How does a protein grip a surface where charged and greasy groups sit side by side? That was the problem posed by the UPF0102 protein AN477_22195 from Alicyclobacillus. At this site, a helix carrying glutamate, arginine and phenylalanine lay beside a strand offering backbone hydrogen bonds.

The target sequence was: MNDRQLLGRAGEEFVERYLGSCLGWNIVSRNWRCAAGELDLVAIEHECLVIVEVRTRRGIETGRAVEAVDRKKLRQLYRVIPFFLAAFQSLSQLPLRLDVVALHIEHWTVQELTHVRNALILDLLYS

The starting binder, a nanobody, was: QVQLVESGGGLVQPGRSLRLSCAASGYTISSDYMAWYRQAPGKQRELVASITSAGLLYYADSVKGRFTISRDNGKNTVYLQMNSLKPEDTAVYYCNVYLLQYWGQGTQVTVSS

Predicted structure:
Amino acid sequence: MNDRQLLGRAGEEFVERYLGSCLGWNIVSRNWRCAAGELDLVAIEHECLVIVEVRTRRGIETGRAVEAVDRKKLRQLYRVIPFFLAAFQSLSQLPLRLDVVALHIEHWTVQELTHVRNALILDLLYS
Amino acid sequence: QVQLVESGGGLVQPGRSLRLSCAASGYTISSDYMAWYRQAPGKQRELVASITSAGLLYYADSVKGRFTISRDNGKNTVYLQMNSLKPEDTAVYYCNVYLLQYWGQGTQVTVSS
Repeated sequence: MNDRQLLGRAGEEFVERYLGSCLGWNIVSRNWRCAAGELDLVAIEHECLVIVEVRTRRGIETGRAVEAVDRKKLRQLYRVIPFFLAAFQSLSQLPLRLDVVALHIEHWTVQELTHVRNALILDLLYS
Repeated sequence: QVQLVESGGGLVQPGRSLRLSCAASGYTISSDYMAWYRQAPGKQRELVASITSAGLLYYADSVKGRFTISRDNGKNTVYLQMNSLKPEDTAVYYCNVYLLQYWGQGTQVTVSS
């Protein structure tokens, strides 16, 4: 496993623990995989099902780069989410949300955490 | 039987240092996420510092540059070195081990002139 992969996994561990222990969210799944792709974290905040995309960066990043979810990632998420809901049918009735948690990391220390709630999801385009 | 024991708190003057310890028995802490939280009277418990199993560190903005979390696997203990203490740091400090869902009893830190 290369340094980028190690850092990414360490960041995901941190975010899971932060959401669970600090914010009190119910962690449903981590690194969930299916034929269509994977989801970093899935959690419940109150009665909202939250897909959490975790990003780790080294060096200086702008707020816009941290907040954006590119179209390729959105297409991947839209392909994966139906498989997840089929596997977890009891959760399929909950409101669904995408969040991004972006970590700025230097020298194996989190310098900044940015939590973007309700990152863009194009659910309504399919109705 | 698993226990987490916090120690090292006390009454100190502003600008002084304290070192908190969280010693574990019945559980090996090197493989887990460890965190220090604090709670002041009338306030919510807040995350102060943490270290992941892989060694990724986090510090709250209010303590960056003054506090350091570390782990000694040989002693099965996690530390919080607190330098340049301020009255705002007054709180009960708790260590937390995520996989155990366990909290210690806490140790009081009071910073007052």

I number residues sequentially along each chain, without an antibody numbering scheme. Every structure and binding effect here was computed, and however plausible, none was measured.

At the start, the binder's CDR2 loop spanned the target's helix and strand, while CDR1 and CDR3 touched target Arg17. Each design altered the binder and was compared with the best design so far.

The first design had leucine in place of Ala54 and threonine in place of Leu57, both in CDR2. Ala54 had grazed target Ala10, Glu13 and Trp108. Leu57 had paired its backbone with target Trp108 and Val110 and rested against Thr109. With these substitutions, predicted binding held steady, and the starting design stayed. Leu54 lay against target Arg9, Ala10 and Trp108, while Thr57 kept the pairing and added hydrogen bonds to Thr109 and the Trp108 backbone. The extra contacts brought no evident net gain.

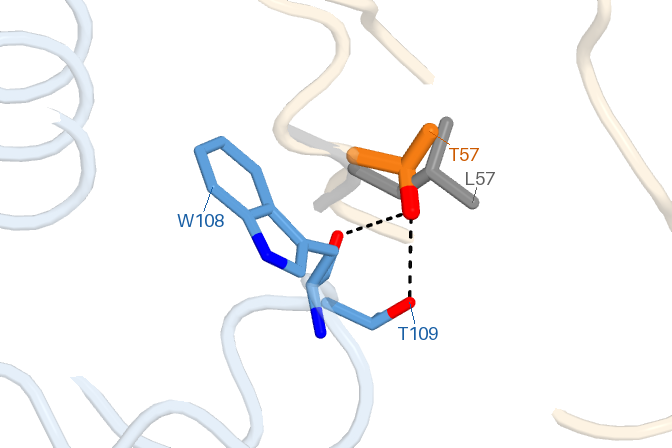
Threonine replaces Leu57 near target Trp108 and Thr109, with the old side chain gray, the new one orange and target residues blue. Only one of the repeated predictions is pictured each time, with dashes for its possible hydrogen bonds; the text counts only contacts that most of the models share.

Next came serine in place of Leu56, a CDR2 residue nestled among target Ala10, Ile105, Trp108, Thr109 and Val110. If this substitution was made, binding was likely to be far poorer. The model found no reliable placement for the binder. Presumably a small, polar serine could not fill that largely hydrophobic space between helix and strand.

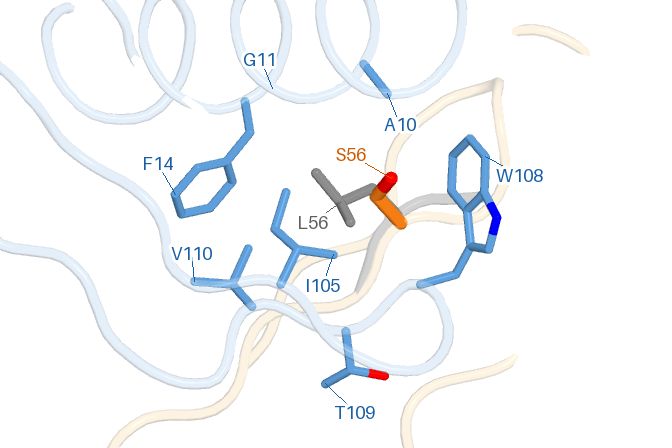
Serine replaces Leu56, overlaid on the earlier pose, near target Ala10, Phe14, Ile105, Trp108 and Val110.

Then threonine in place of Leu57, the residue paired with the target strand, was tried alone. When it was modeled, the complex was greatly destabilized, and its arrangement became uncertain. Since the same substitution had been tolerated alongside Leu54, that leucine may have compensated for it.

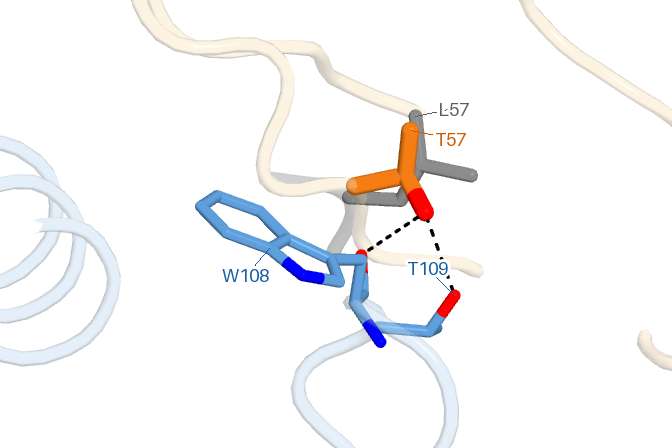
Threonine replaces Leu57 beside target Trp108 and Thr109.

Another design put methionine in place of Leu56, between the target's helix and strand, and threonine in place of Tyr58, which had covered target Phe14 and Val110. With this pair, predicted binding weakened sharply, and no dependable pose emerged. Methionine is hydrophobic but shaped differently from leucine, and threonine is much smaller than tyrosine, so either could have spoiled the fit.

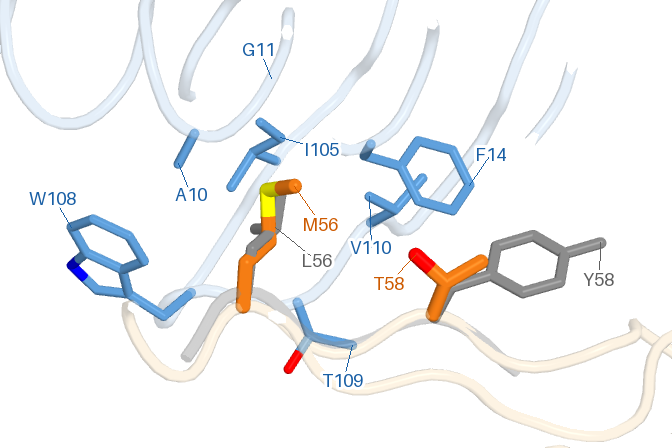
Methionine replaces Leu56 and threonine replaces Tyr58, overlaid on the earlier pose, near target Ala10, Phe14, Trp108 and Val110.

Over in CDR1, serine went in place of Tyr33, which had leaned on target Arg17. If this substitution was made, binding was likely to be far better, and this became the best design so far. Ser33 touched target Glu13, made backbone-mediated hydrogen bonds with Glu13 and Arg17, and also bonded to Arg17 through its hydroxyl. Elsewhere on the binder, Ala35 met target Arg17, framework Tyr37 hydrogen-bonded to it, and framework Leu47 reached target Cys22. My inference is that the bulky ring had kept this whole face from settling against the helix.

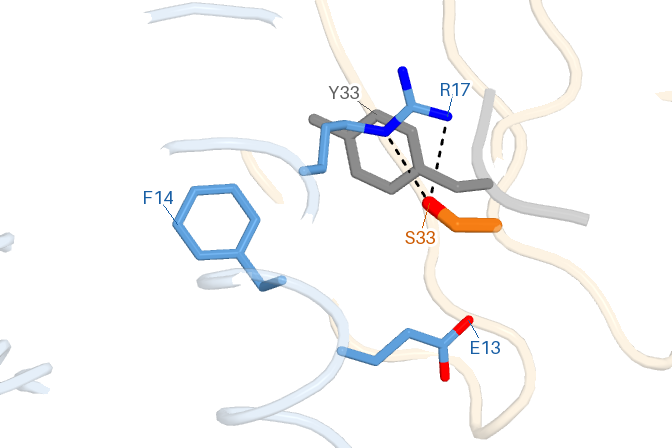
Serine replaces Tyr33 near target Glu13, Phe14 and Arg17.

With Ser33 carried forward, the next design had asparagine in place of Leu56, the residue lodged against target Ile105, Trp108 and Val110. When this was modeled, the complex was severely destabilized and could not be placed with confidence. Asparagine is close to leucine in size, so the likely trouble was a polar amide in greasy surroundings.

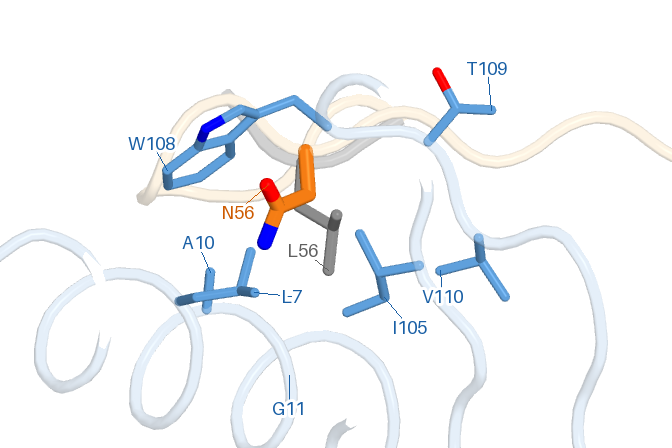
Asparagine replaces Leu56, overlaid on the earlier pose, near target Ala10, Ile105, Trp108 and Val110.

Threonine in place of Leu57, on the edge of the target strand, then returned in the Ser33 background. With it, predicted binding held steady, and Leu57 was retained. Thr57 preserved the backbone pairing and hydrogen-bonded to target Trp108 and Thr109, while binder Ala35 and Leu47 lost their contacts. Perhaps the firmer hold around Ser33 buffered a substitution that the starting design could not absorb.

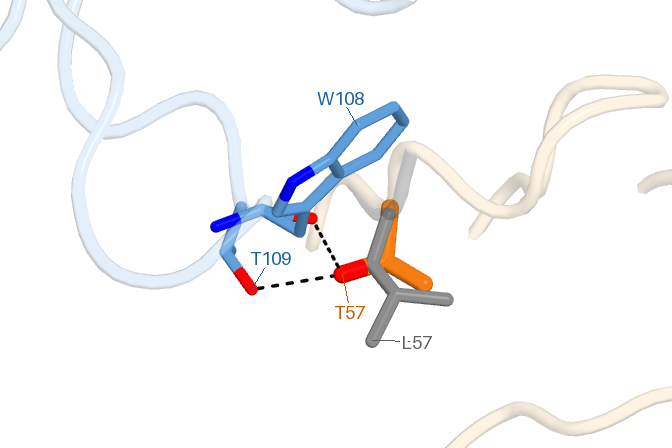
Threonine replaces Leu57 next to target Trp108 and Thr109.

What about threonine in place of Ser33, which bridged target Glu13 and Arg17? If that methyl group was added, binding was likely to be poorer. Thr33 hydrogen-bonded to Glu13 but only rested against Arg17, and binder Ala35 lost touch with that arginine. A branch so near the backbone probably crowded the close approach.

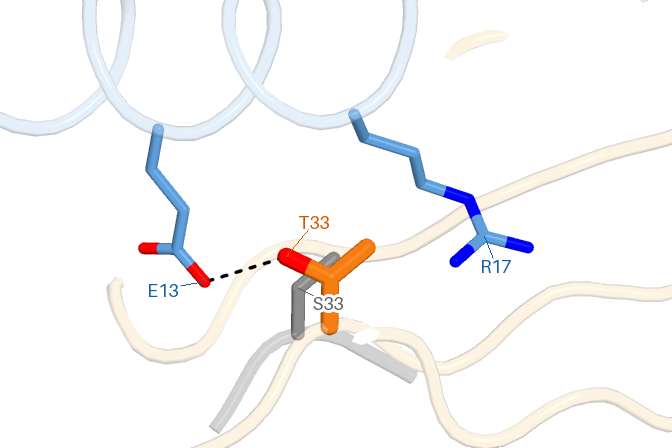
Threonine replaces Ser33 near target Glu13 and Arg17.

The following design had arginine in place of Asp32 in CDR1 and methionine in place of Thr52 in CDR2. Asp32 had only brushed target Glu13, whereas Thr52 sat against Glu13 and Phe14. When these were modeled, the complex was strongly destabilized. Arg32 formed no salt bridge, remaining at the fringe of Glu13, and Met52 touched the same residues as threonine had. The contacts did not explain the loss.

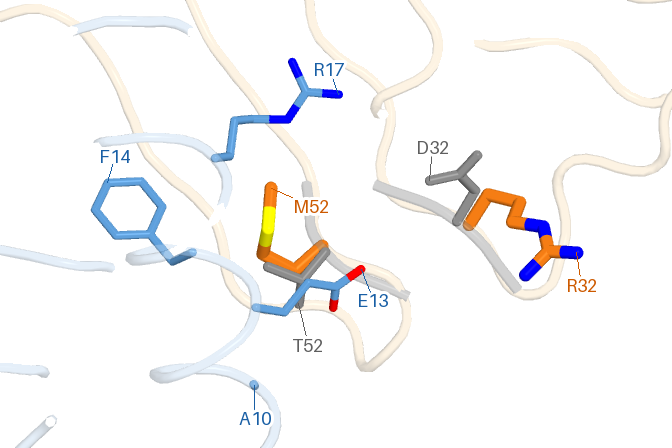
Methionine replaces Thr52 and arginine replaces Asp32, with target Ala10, Glu13, Phe14 and Arg17 drawn.

Then came aspartate in place of Ser33, between target Glu13 and Arg17, with tyrosine in place of the strand-pairing Leu57. With both, predicted binding weakened greatly. Asp33 gained a salt bridge to Arg17 but brought its negative charge close to Glu13. Tyr57 kept leucine's contacts, although binder Tyr59 lost target Thr109. Repulsion may have outweighed the salt bridge, but the tyrosine could also have contributed.

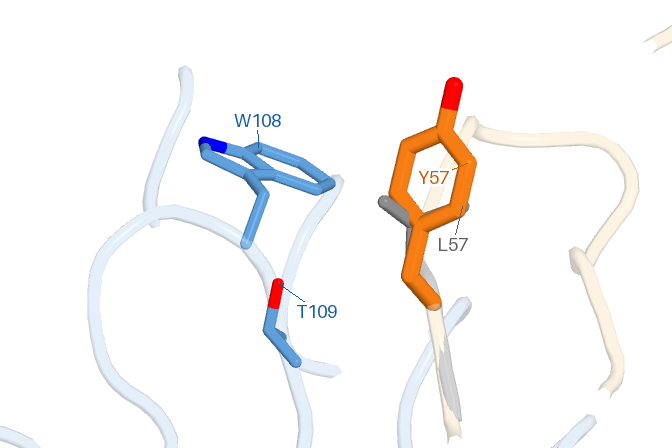
Tyrosine replaces Leu57 beside target Trp108 and Thr109.

Arginine was next, in place of Leu56 in its niche among target Ala10, Ile105 and Val110. If this substitution was made, binding was likely to be much poorer. No trustworthy pose was found, as one might expect for a long, charged side chain in a nonpolar space.

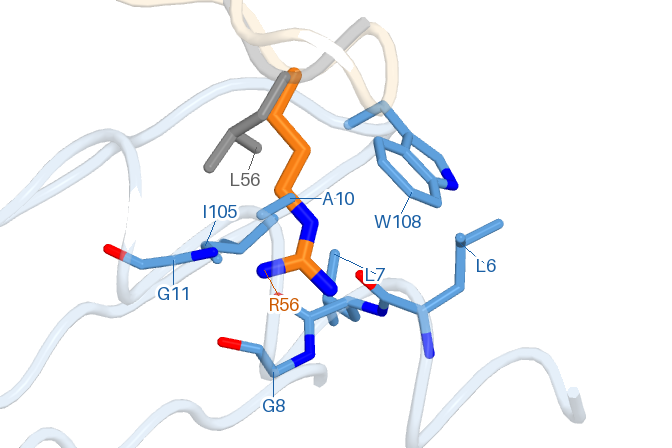
Arginine replaces Leu56, overlaid on the earlier pose, near target Leu6, Leu7, Ala10, Ile105 and Trp108.

Another design had leucine in place of Thr52, which lay against target Glu13 and Phe14. When it was modeled, the complex was heavily destabilized, leaving the binder's position unresolved. Together with the methionine design, this suggested little room here for a larger hydrophobic residue, or a need for threonine's hydroxyl.

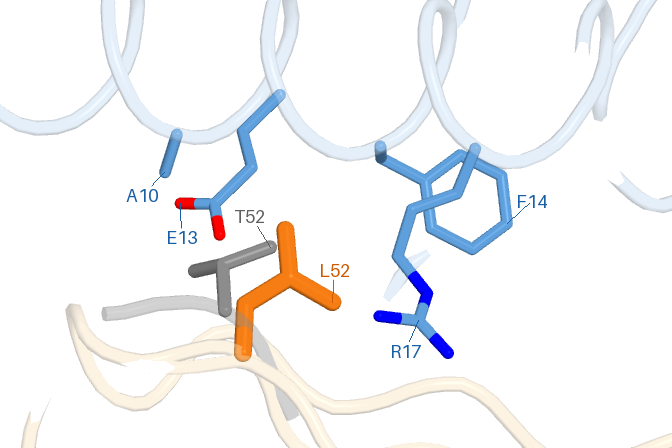
Leucine replaces Thr52 near target Ala10, Glu13, Phe14 and Arg17.

One position along, valine went in place of Ser53, which had hydrogen-bonded to target Glu13 through both backbone and side chain. With valine, predicted binding weakened sharply. The backbone bond survived, but the side chain merely pressed against the glutamate, and binder Tyr37 lost its bond to target Arg17. Trading a hydroxyl for hydrocarbon probably left the carboxylate less well satisfied.

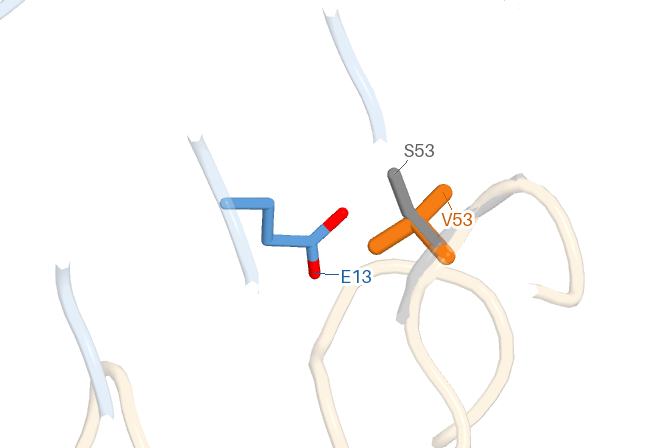
Valine replaces Ser53 beside target Glu13.

The next design combined serine in place of Tyr58, which covered target Phe14 and Val110, with glutamine in place of Asn96, a CDR3 residue hydrogen-bonded to target Arg17. If these substitutions were made, binding was likely to be far poorer. Both new residues kept their partners, but the surroundings shifted. Binder Ser33 swapped its side-chain bond from Arg17 to Glu13, Ala35 and Leu47 lost their contacts, and Tyr98 reached target Gly20 and Ser21. Either the missing ring or the longer amide might have disturbed the binder's seating.

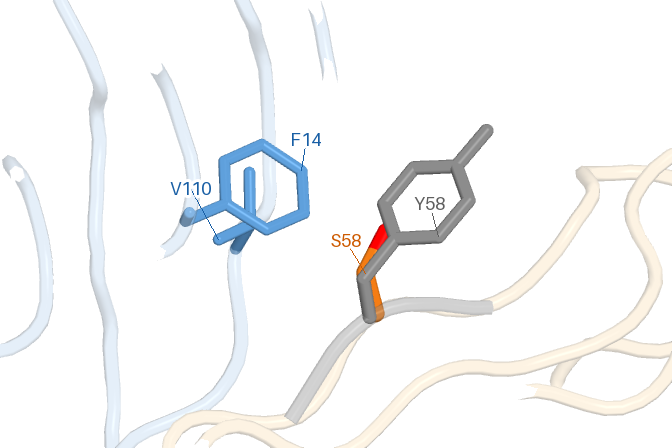
Serine replaces Tyr58 near target Phe14 and Val110.

Then valine went in place of Met34 in CDR1, and leucine in place of Ala54. Met34 had scarcely reached target Arg17, and Ala54 had skimmed Ala10, Glu13 and Trp108. When these were modeled, the complex was stabilized, making this the best design so far. Val34 stayed peripheral, Leu54 settled against target Arg9 and Ala10, and binder Tyr37 gained contact with target Ser21. Leucine's added packing was an attractive explanation, consistent with its earlier showing beside Thr57, but an indirect effect of valine could not be excluded.

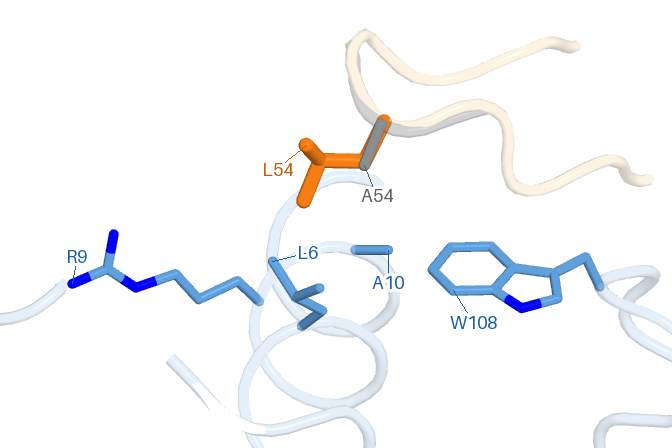
Leucine replaces Ala54 near target Leu6, Arg9, Ala10 and Trp108.

Building on Ser33, Val34 and Leu54, a design put asparagine in place of Ser33, which touched target Glu13 and bonded to Arg17, and phenylalanine in place of Tyr58, over target Phe14 and Val110. With these, predicted binding held steady, so neither was adopted. Asn33 kept the bonds to Arg17 and added one to the Glu13 backbone, while Phe58 preserved the packing. Binder Asn96 gained a backbone bond with Arg17, and Tyr37 lost target Ser21. Apparently a neutral amide could serve at position 33, and the hydroxyl at 58 was dispensable.

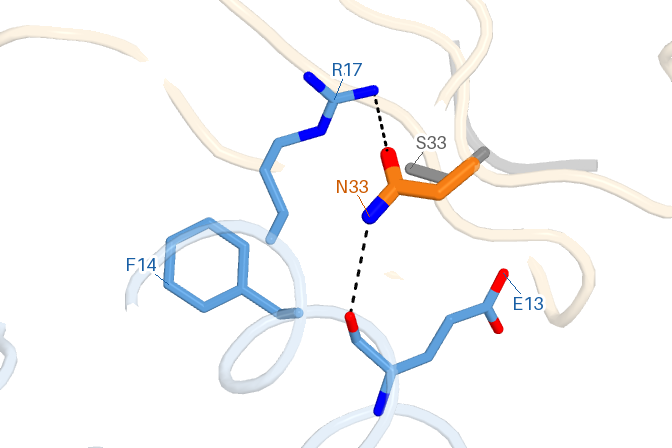
Asparagine replaces Ser33 near target Glu13, Phe14 and Arg17.

Next were isoleucine in place of Ser50 in CDR2 and aspartate in place of Tyr98 in CDR3. Ser50 had hardly touched target Phe14 and Arg17, while Tyr98 had hydrogen-bonded to Glu16 and lain across Glu16 and Arg17. If both substitutions were made, binding was likely to be far poorer. Ile50 pressed against Phe14 and Arg17, and Asp98 kept only contact with Arg17. Binder Asp32 came close to the like-charged target Glu13, and Tyr37 lost Ser21. Crowding by isoleucine or an acid placed near Glu16 could have been responsible.

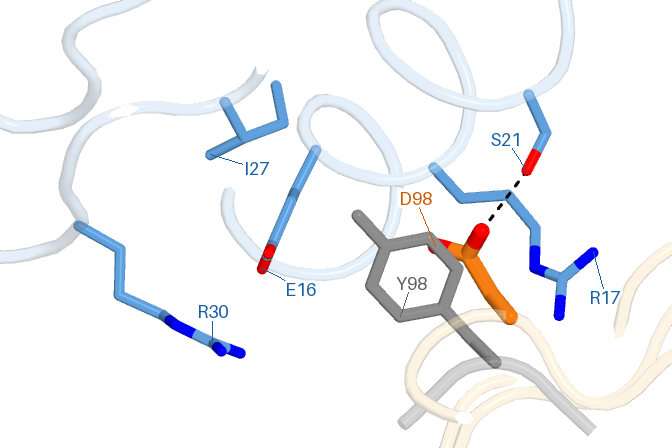
Aspartate replaces Tyr98 near target Glu16, Arg17, Ser21, Ile27 and Arg30.

Then came lysine in place of Tyr98, the ring over target Glu16 and Arg17. When it was modeled, the complex was essentially unaffected, and tyrosine stayed. Lys98 made no lasting contact, and binder Asp32 again approached target Glu13. However, binder Leu99 moved against Glu16 and Arg17, which may have made up for the ring.

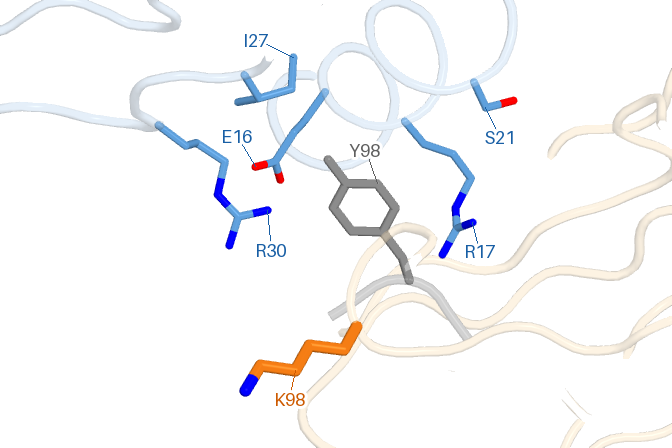
Lysine replaces Tyr98 near target Glu16, Arg17, Ser21, Ile27 and Arg30.

The best design overall therefore had serine in place of Tyr33, valine in place of Met34 and leucine in place of Ala54. It was predicted to bind far better than the start, with a confidently modeled interface.

Its sequence was: QVQLVESGGGLVQPGRSLRLSCAASGYTISSDSVAWYRQAPGKQRELVASITSLGLLYYADSVKGRFTISRDNGKNTVYLQMNSLKPEDTAVYYCNVYLLQYWGQGTQVTVSS

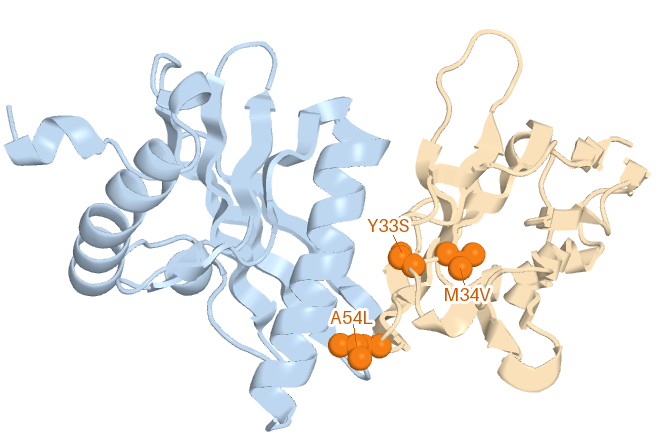
The whole final complex shows the target in pale blue and the binder in pale orange, with side chains that differ from the start as orange spheres.

So what did this target want from a binder? Between its helix and strand, the predictions favored leucine at binder position 56, where every replacement tried fared badly. They favored an aromatic ring at 58 over target Phe14 and Val110, though that position was never varied alone. Position 57 supplied backbone pairing with the strand, and threonine worked there only in some backgrounds. Leucine at 54, against target Arg9 and Ala10, was favored together with Val34.

Around target Glu13 and Arg17, the predictions favored compact, neutral, polar side chains: serine or perhaps asparagine at binder position 33, threonine at 52 and serine at 53, with Tyr37 and Asn96 also bonding to the arginine. Position 98 tolerated the loss of its ring to lysine. The things to avoid were polar or charged groups at 56, larger hydrophobic residues at 52, loss of the hydroxyl at 53, and a ring, an early branch or probably a negative charge at 33.